# Designing a nanobody against a Flavobacterium RelE/ParE toxin

The target is a type II toxin-antitoxin system RelE/ParE family toxin from an unclassified Flavobacterium, possibly one domain of it: MRYKSFIENLAKEDLREAVKWYDLQQIGLGKKFLATVKKTINQLKSYPDIAQIRYYEVHTAVMEVYPYLIHYYVDPAIKTIIIIGILHTSRDTSIWDKRK

The starting binder is a 124-residue nanobody: QVQLVESGGGLVQAGGSLRLSCAASERTDSIYTMGWFRQAPGKEREFVAAILWEEGVTDYADSVKGRFTISRDNNKNTISLQMNSLKPEDTAVYYCAALLDYYLDNIFGDGYHWGQGTQVTVSS

Predicted starting complex, target first:
Amino acid sequence: MRYKSFIENLAKEDLREAVKWYDLQQIGLGKKFLATVKKTINQLKSYPDIAQIRYYEVHTAVMEVYPYLIHYYVDPAIKTIIIIGILHTSRDTSIWDKRK
Amino acid sequence: QVQLVESGGGLVQAGGSLRLSCAASERTDSIYTMGWFRQAPGKEREFVAAILWEEGVTDYADSVKGRFTISRDNNKNTISLQMNSLKPEDTAVYYCAALLDYYLDNIFGDGYHWGQGTQVTVSS
């Protein structure tokens, strides 16, 4: 059964920052990045536990092409994946403790 | 819902100029980017020029660089496309497109808002 997705406000800001960064390189690259985010989220909605748990029951999913991880947890009671971060792989790991 | 209204299309001789305009409705939605795409018969719609609204950064397709200039008027939610040195290859329907800030609130919803298009015909 396919899960729903919910993107928390801080993850929406992560997404906006990344999309803007790619569009500043060339307008249109933000849309390509977003398409890959959508593809990854759609996979996770079908296979919520496919990505490894890294910390505090939070999964990290690797995006194709882009050096970003989607941080999420699974709430089976409401059949929803909760996206809490969309972060460059080089980001300081201490930020993970501050969000979940 | 935002509405986009294009104007300024027409018939022009090769080497001539046209200025297209696109106004977003008087709704107060925040614009993330606005720009122009074009579609010639039998071809796919292609990017022409765009502007990141807050930053003012512009970008152009290689085929129009140096000939076309996009500009904006922040007070009117309006962009213009000045098209100089027009070639027969520029003949197409030109579409205004806008992406509003709120589209990231529902990434699986609609993306661009599109105008109806305005015909530009460049005769040799």
């Amino acid at each position: 059964m396919r899960y729903k997705s919910f993107i928390e406000n801080l993850a929406k800001e992560d997404l906006r920052e990344a999309v803007k960064w790619y569009d500043l390189q060339q307008i249109g690259l933000g849309k390509k990045f977003l398409a890959t985010v959508k593809k990854t989220i759609n996979q996770l909605k079908s296979y919520p536990d496919i990505a490894q748990i890294r910390y505090y029951e939070v999964h990290t999913a690797v995006m194709e092409v882009y050096p970003y991880l989607i941080h999420y947890y699974v709430d089976p009671a409401i059949k929803t994946i909760i996206i809490i971060g969309i972060l460059h792989t080089s980001r300081d790991t201490s930020i993970w403790d501050k969000r979940k | 819902q935002v509405q986009l209204v294009e104007s300024g299309g027409g018939l022009v001789q090769a080497g001539g100029s046209l200025r297209l305009s696109c106004a977003a409705s008087e709704r107060t939605d925040s614009i993330y980017t606005m720009g122009w795409f074009r579609q010639a018969p039998g071809k796919e719609r292609e990017f022409v020029a765009a502007i990141l609204w807050e930053e003012g950064v512009t970008d152009y397709a290689d085929s129009v660089k140096g000939r076309f200039t996009i500009s904006r008027d922040n007070n009117k939610n309006t962009i213009s496309l000045q098209m100089n040195s027009l070639k027969p290859e520029d003949t197409a329907v030109y579409y205004c497109a806008a992406l509003l800030d709120y589209y990231l609130d529902n990434i699986f919803g609609d993306g661009y808002h599109w105008g109806q298009g305005t015909q530009v015909t460049v005769s040799s």

The site is mostly helical, mixing hydrophobic target residues such as Val19, Leu24 and Leu34 with charged ones such as Lys12, Arg16, Lys20, Asp23 and Lys31. The target's Ile27 sits in a loop and its Ile7 on a strand.

Every structure and change in binding here is computed rather than measured. Numbering is sequential along each chain, with no antibody scheme. Each variant is compared with its parent, the best design so far.

1. Would a variant with Tyr32→Asp in CDR1 and Asp101→Gly and Asp105→Gly in CDR3 outcompete the parent? No, it is predicted to lose badly. The parent's Tyr32 rests on target Val19 and Lys20 and hydrogen-bonds to Asp23. Its Asp105 pairs with target Lys12, while Asp101 only grazes Arg16. The variant has no reliable pose, but a lost salt bridge and an acid placed beside target Asp23 are plausible causes.

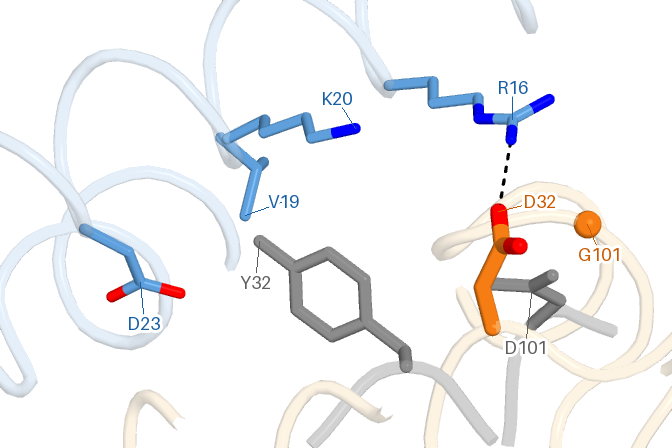
Tyr32→Asp and Asp101→Gly near target Arg16, Val19, Lys20 and Asp23, with old side chains gray, new ones orange and target residues blue. Each close-up shows one of several predicted models, with close polar atoms joined by dashes; the text follows the consensus of the predictions, so the two can differ.

2. Does Leu52→Ile in CDR2 bring about stronger binding? No, predicted binding weakens. Leucine lies against target Asp23, Leu24 and Ile27. Isoleucine branches closer to the backbone and may fit this parent less well, though its contacts cannot be placed with confidence.

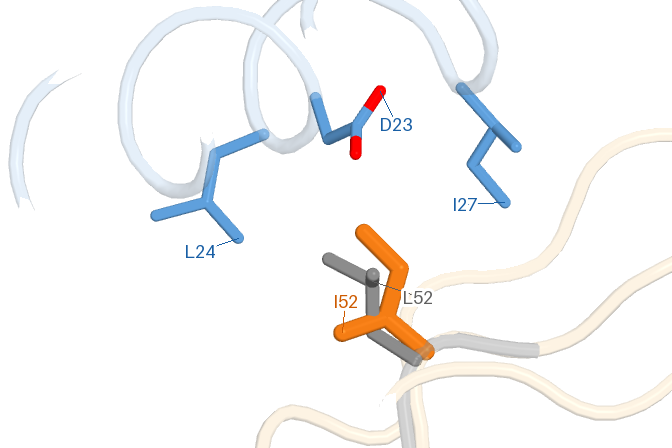
Leu52→Ile beside target Asp23, Leu24 and Ile27.

3. Are Ile51→Val, Leu52→Val and Val57→Arg in CDR2, with Tyr103→Thr in CDR3, bad news for binding? Yes, very bad news in the prediction. The parent's Ile51 and Val57 only skim the target's Ile27 region, but Leu52 packs there and Tyr103 meets target Leu34. Shrinking those two may remove useful hydrophobic surface, although no dependable pose shows it.

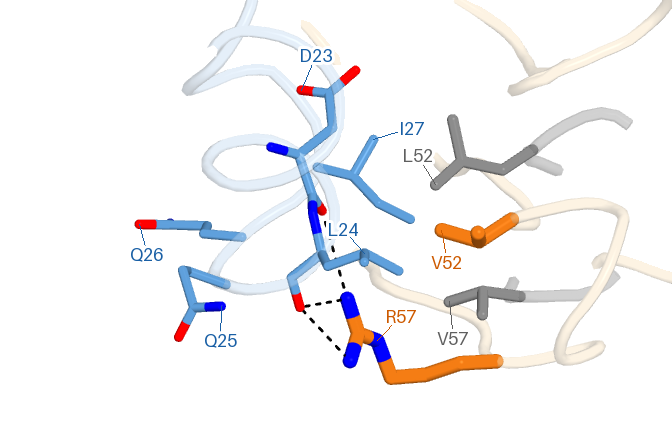
Leu52→Val and Val57→Arg near target Asp23, Leu24 and Ile27.

4. Is binding worse or better with Asp59→Tyr in CDR2 and Tyr103→Leu, Ile107→Asp and Tyr112→Trp in CDR3? It is computed to be far worse, and the pose is uncertain. In the parent, Asp59 hydrogen-bonds to the backbone of target Ile27, Tyr103 meets Leu34 and Tyr112 meets Lys31. The binder's Ile107 nestles among target Ile7, Leu34 and Lys38, where burying a charge could be costly.

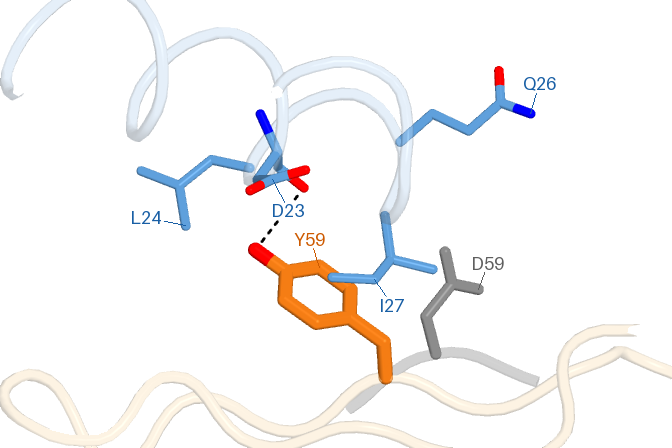
Asp59→Tyr near target Gln26 and Ile27.

5. Would Leu52→Met hurt how the binder sticks? Yes, it is predicted to hurt a great deal. Methionine is hydrophobic too, but longer and more flexible, and may not reproduce leucine's fit against target Asp23, Leu24 and Ile27 in this parent. Without a trustworthy pose, the size of the drop is unexplained.

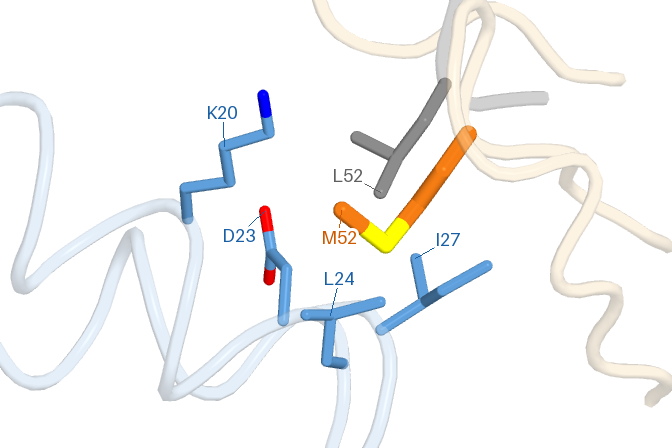
Leu52→Met beside target Asp23, Leu24 and Ile27.

6. What happens to binding with Glu54→Asp and Val57→Ser in CDR2 and Tyr112→His in CDR3? Predicted binding falls sharply, and no clear pose emerges. The parent's Glu54 forms a salt bridge with target Lys20, which a shorter acid may struggle to reach. The other replacements trim nonpolar surface near target Leu24 and Lys31, so the cause could be shared.

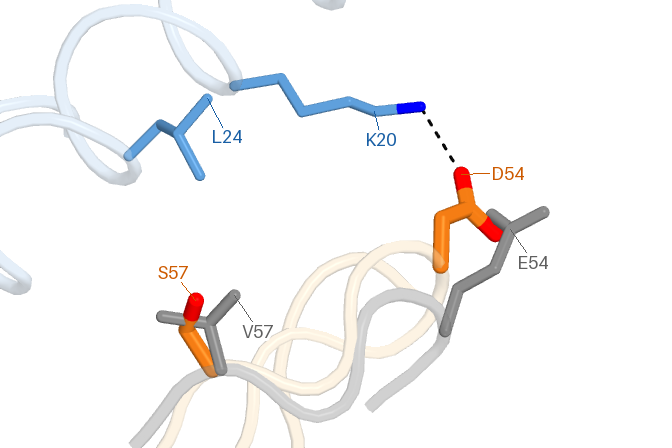
Val57→Ser and Glu54→Asp near target Lys20 and Leu24.

7. Would the CDR3 variant Gly111→Asp outcompete the parent? Yes, it is predicted to. Glycine makes no lasting contact, whereas aspartate forms a salt bridge with target Lys31, and the binder's Leu104 also gains target Val19. An acid seems to suit this spot beside a positive charge. The variant becomes the parent.

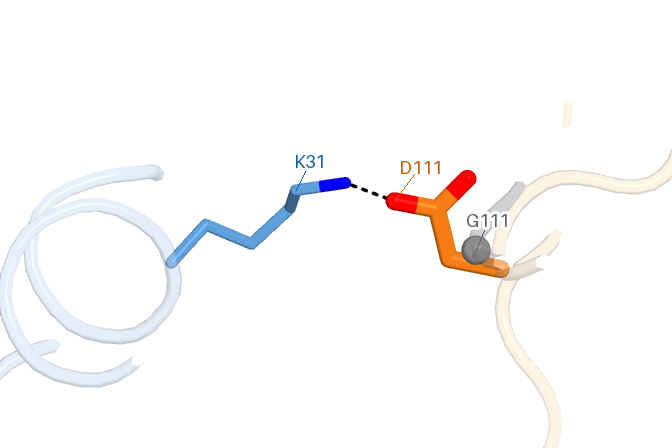
Gly111→Asp beside target Lys31.

8. Do Val57→Leu in CDR2 and Ile107→Thr and Phe108→Val in CDR3 strengthen binding? No, modelled binding is much weaker, with no convincing pose. The parent's Val57 is peripheral, but Ile107 and Phe108 together cover target Ile7, Leu34, Lys38 and Ile41. Smaller side chains probably leave that patch poorly filled.

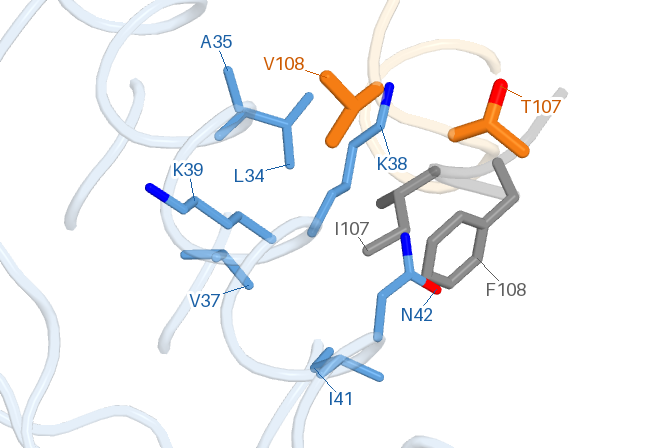
Ile107→Thr and Phe108→Val laid onto the parent's pose, near target Leu34, Lys38 and Ile41.

9. Are Ala50→Leu in CDR2 and Ile107→Val and Phe108→Tyr in CDR3 bad news? Yes, the predicted loss is large. The binder's Ala50 already touches target Ile27, so leucine may crowd it. Valine removes a carbon from the contact with target Ile7 and Leu34, and tyrosine adds a hydroxyl near target Ile41. The pose is too uncertain to separate these effects.

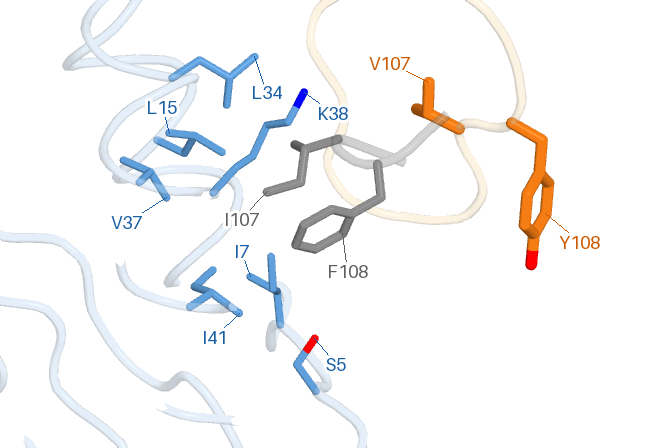
Ile107→Val and Phe108→Tyr laid onto the parent's pose, near target Ile7, Leu34, Lys38 and Ile41.

10. Is binding worse or better with Tyr32→Asp in CDR1 and Leu99→Gln, Asp101→Asn and Leu104→Val in CDR3? Far worse, by prediction, and without a reliable pose. The parent's Leu99 touches target Lys31, its Asp101 makes a backbone hydrogen bond with Arg16, and its Leu104 spans Leu15, Arg16, Val19 and Leu34. Replacing Tyr32 again puts an acid near target Asp23, a suspect shared with variant 1.

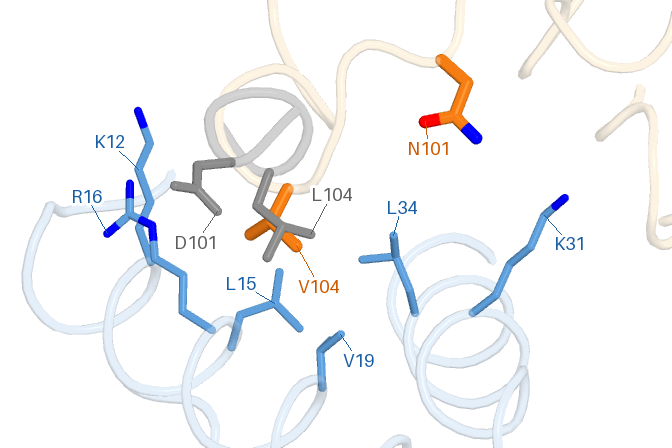
Leu104→Val and Asp101→Asn near target Leu15, Arg16, Val19 and Leu34.

11. Would Thr33→Ile in CDR1, Leu52→Ile in CDR2 and Leu104→Val in CDR3 hurt binding? No, together they are predicted to help. Ile33 brushes target Asp23 and Ile27, where threonine had no steady contact, and Ile52 trades target Lys20 for Ile27. Val104 keeps target Leu15 and Arg16, giving up Val19 and Leu34 for Lys12.

Elsewhere, the binder's Val57 reaches target Leu24 and its Tyr103 reaches Val19. Its Asp105 switches from target Arg16 to Lys12, and its Tyr112 leaves Lys31. Leu52→Ile was unfavorable alone, so its surroundings seem to matter. All three replacements carry forward.

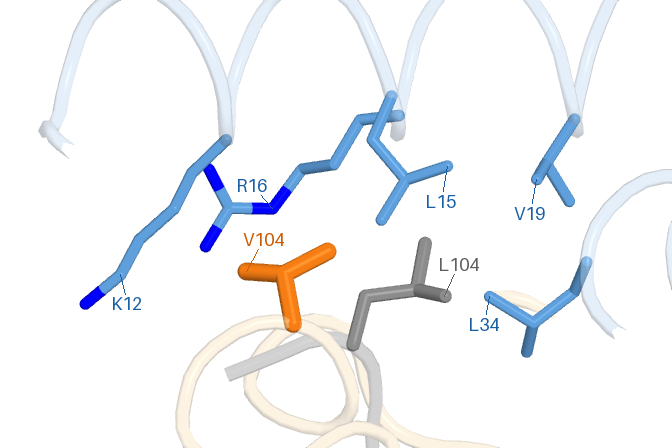
Leu104→Val among target Lys12, Leu15, Arg16, Val19 and Leu34.

12. What happens to binding with Ile52→Met? It is expected to stay about level. Methionine meets the same target residues as isoleucine: Asp23, Leu24 and Ile27. The contrast with variant 5 suggests that this parent accommodates it better. Ile52 stays.

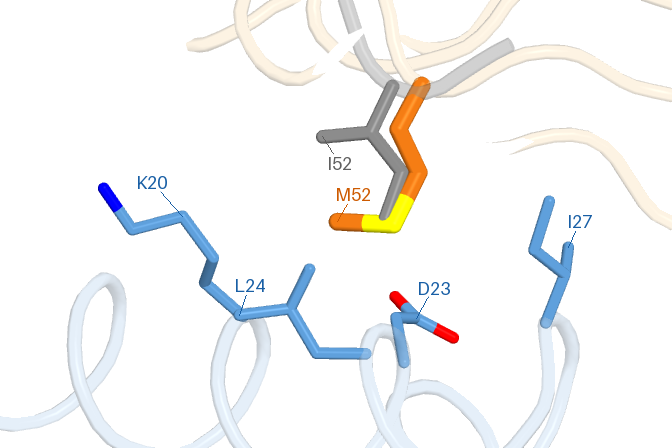
Ile52→Met beside target Asp23, Leu24 and Ile27.

13. Would a variant with Ile52→Leu, Tyr102→Ser, Val104→Leu and Asp111→Gly outcompete the parent? No, it is predicted to lose. Leu52 keeps the same partners, but Ser102 drops a faint contact with target Arg16 and Leu104 lets go of target Lys12. The salt bridges from binder position 111 to target Lys31 and from Asp105 to target Lys12 both vanish, which may contribute. The binder's Val57 and Phe108 also lose target Leu24 and Asn42, respectively.

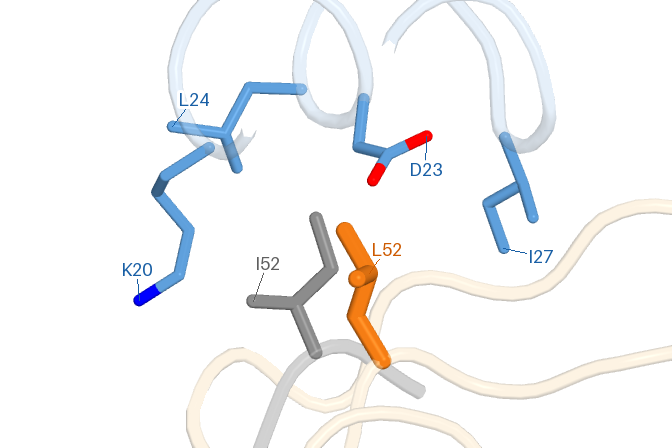
Ile52→Leu near target Lys20, Asp23, Leu24 and Ile27.

14. Do Ile33→Tyr, Ile52→Leu, Glu55→Asp and Leu99→Gln bring about stronger binding? No, computed binding weakens greatly. Tyr33 packs against target Ile27, Gln99 gains a hydrogen bond to target Lys31, and Leu52 keeps its partners. Asp55 retains the salt bridge to target Lys20 but loses glutamate's packing on Lys20 and Leu24.

CDR3 contacts also shift. The binder's Tyr102 takes target Val19 and Leu34 from Tyr103, and Asp101 swaps its backbone bond with target Arg16 for a salt bridge. New contacts evidently need not mean a better fit.

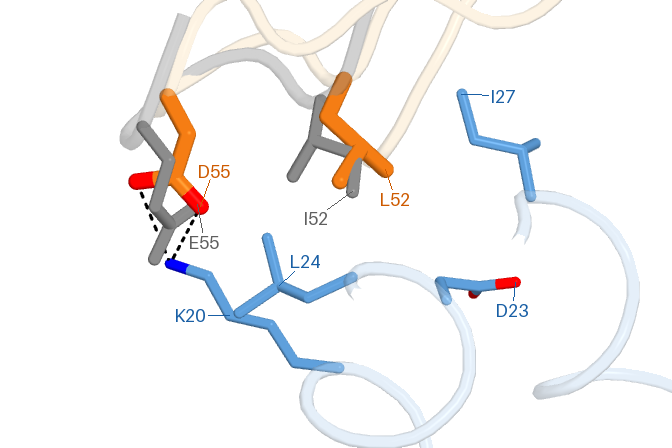
Ile52→Leu and Glu55→Asp near target Lys20, Asp23, Leu24 and Ile27.

15. Are Tyr32→Asp, Glu55→Trp, Tyr103→Val and Val104→Asn bad news? Yes, predicted binding drops steeply, and the pose is unresolved. The variant removes Tyr32's ring beside target Asp23 and Glu55's charge beside target Lys20. It also shrinks Tyr103 over target Val19 and Leu34 and puts a polar group where Val104 meets target Leu15. Any of these could matter.

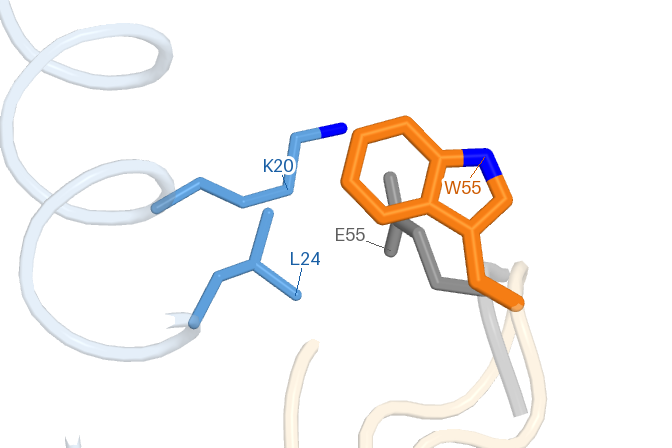
Glu55→Trp laid onto the parent's pose, near target Lys20 and Leu24.

16. Is binding worse or better with Thr28→Ser in CDR1, Ile51→Val in CDR2, and Leu99→Met and Asp101→Asn in CDR3? Better, the prediction says. Position 28 still has no steady contact, position 51 still grazes target Ile27, and Asn101 keeps the backbone bond with target Arg16. Met99 now brushes target Leu34, and the binder's framework Phe47 gains target Ile27. These small shifts don't clearly explain the gain. All four replacements carry forward.

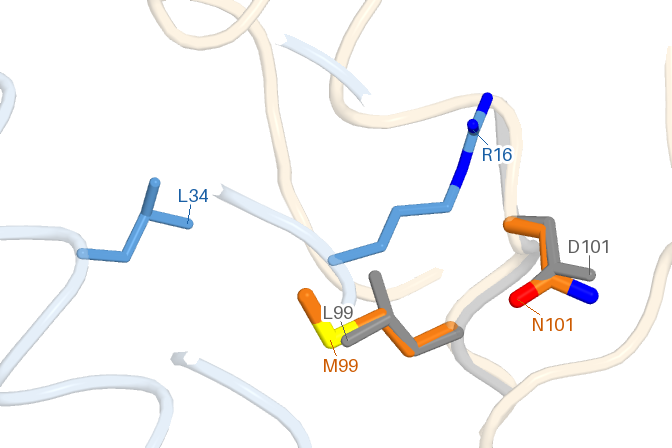
Asp101→Asn and Leu99→Met near target Arg16 and Leu34.

17. Would Ile52→Leu alone hurt binding? Yes, it is predicted to hurt severely. Isoleucine touches target Asp23, Leu24 and Ile27, while leucine holds only Leu24. The binder's Phe47 loses target Ile27, its Tyr32 loses a hydrogen bond to the backbone of target Lys20, and its Ile33 shifts from target Asp23 to Ile27. A new contact between binder Ile107 and target Leu15 apparently cannot compensate. Given variant 2, the preferred shape at position 52 seems to depend on the rest of the binder.

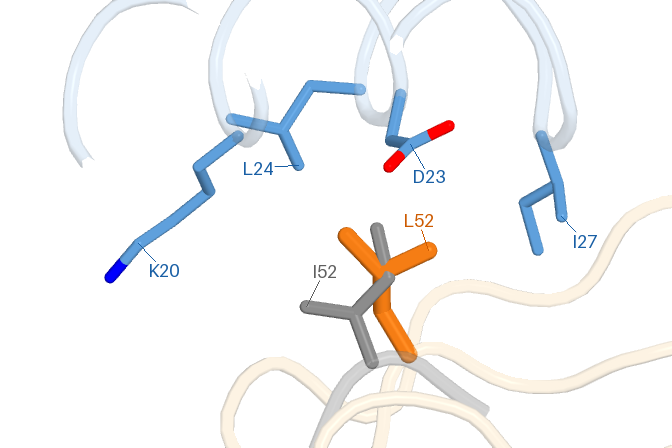
Ile52→Leu among target Lys20, Asp23, Leu24 and Ile27.

The best design is variant 16, which has a confidently modelled interface and is predicted to bind far better than the start: QVQLVESGGGLVQAGGSLRLSCAASERSDSIYIMGWFRQAPGKEREFVAAVIWEEGVTDYADSVKGRFTISRDNNKNTISLQMNSLKPEDTAVYYCAAMLNYYVDNIFGDDYHWGQGTQVTVSS

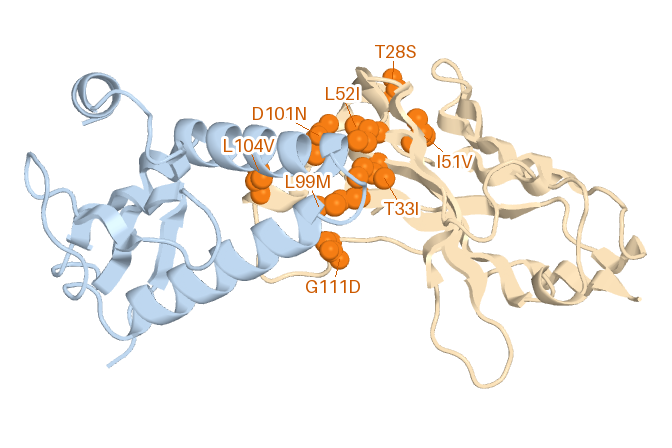
The final complex, with the target pale blue, the binder pale orange and side chains that differ from the start as orange spheres.

What does this target want from a binder? The predictions favor hydrophobic cover for target Leu24 and Ile27, supplied by the binder's Phe47, Ala50, Ile52 and Val57. With Ile33 and Val104 present, position 52 does well with isoleucine, and methionine matches it in the one comparison made. In CDR3, the favored design puts Tyr103 over target Val19 and Leu34, Val104 against Leu15, and the bulky Ile107 and Phe108 across Ile7, Lys38 and Ile41.

The predictions also favor acids facing the target's lysines: Glu54 and Glu55 at Lys20, and Asp105 at Lys12. Asp111 helps when added alone, although its bridge to target Lys31 is not among the final model's contacts. The binder's Tyr32, Asp59 and Asn101 provide hydrogen bonds to target Asp23, the Ile27 backbone and Arg16, respectively.

In the binder, the predictions argue against returning position 52 to leucine in the final design. They also discourage an acid at 32, shorter acids at 54 and 55, and smaller or more polar side chains at 103, 107 and 108, though these warnings are less certain because each comes from variants with several replacements.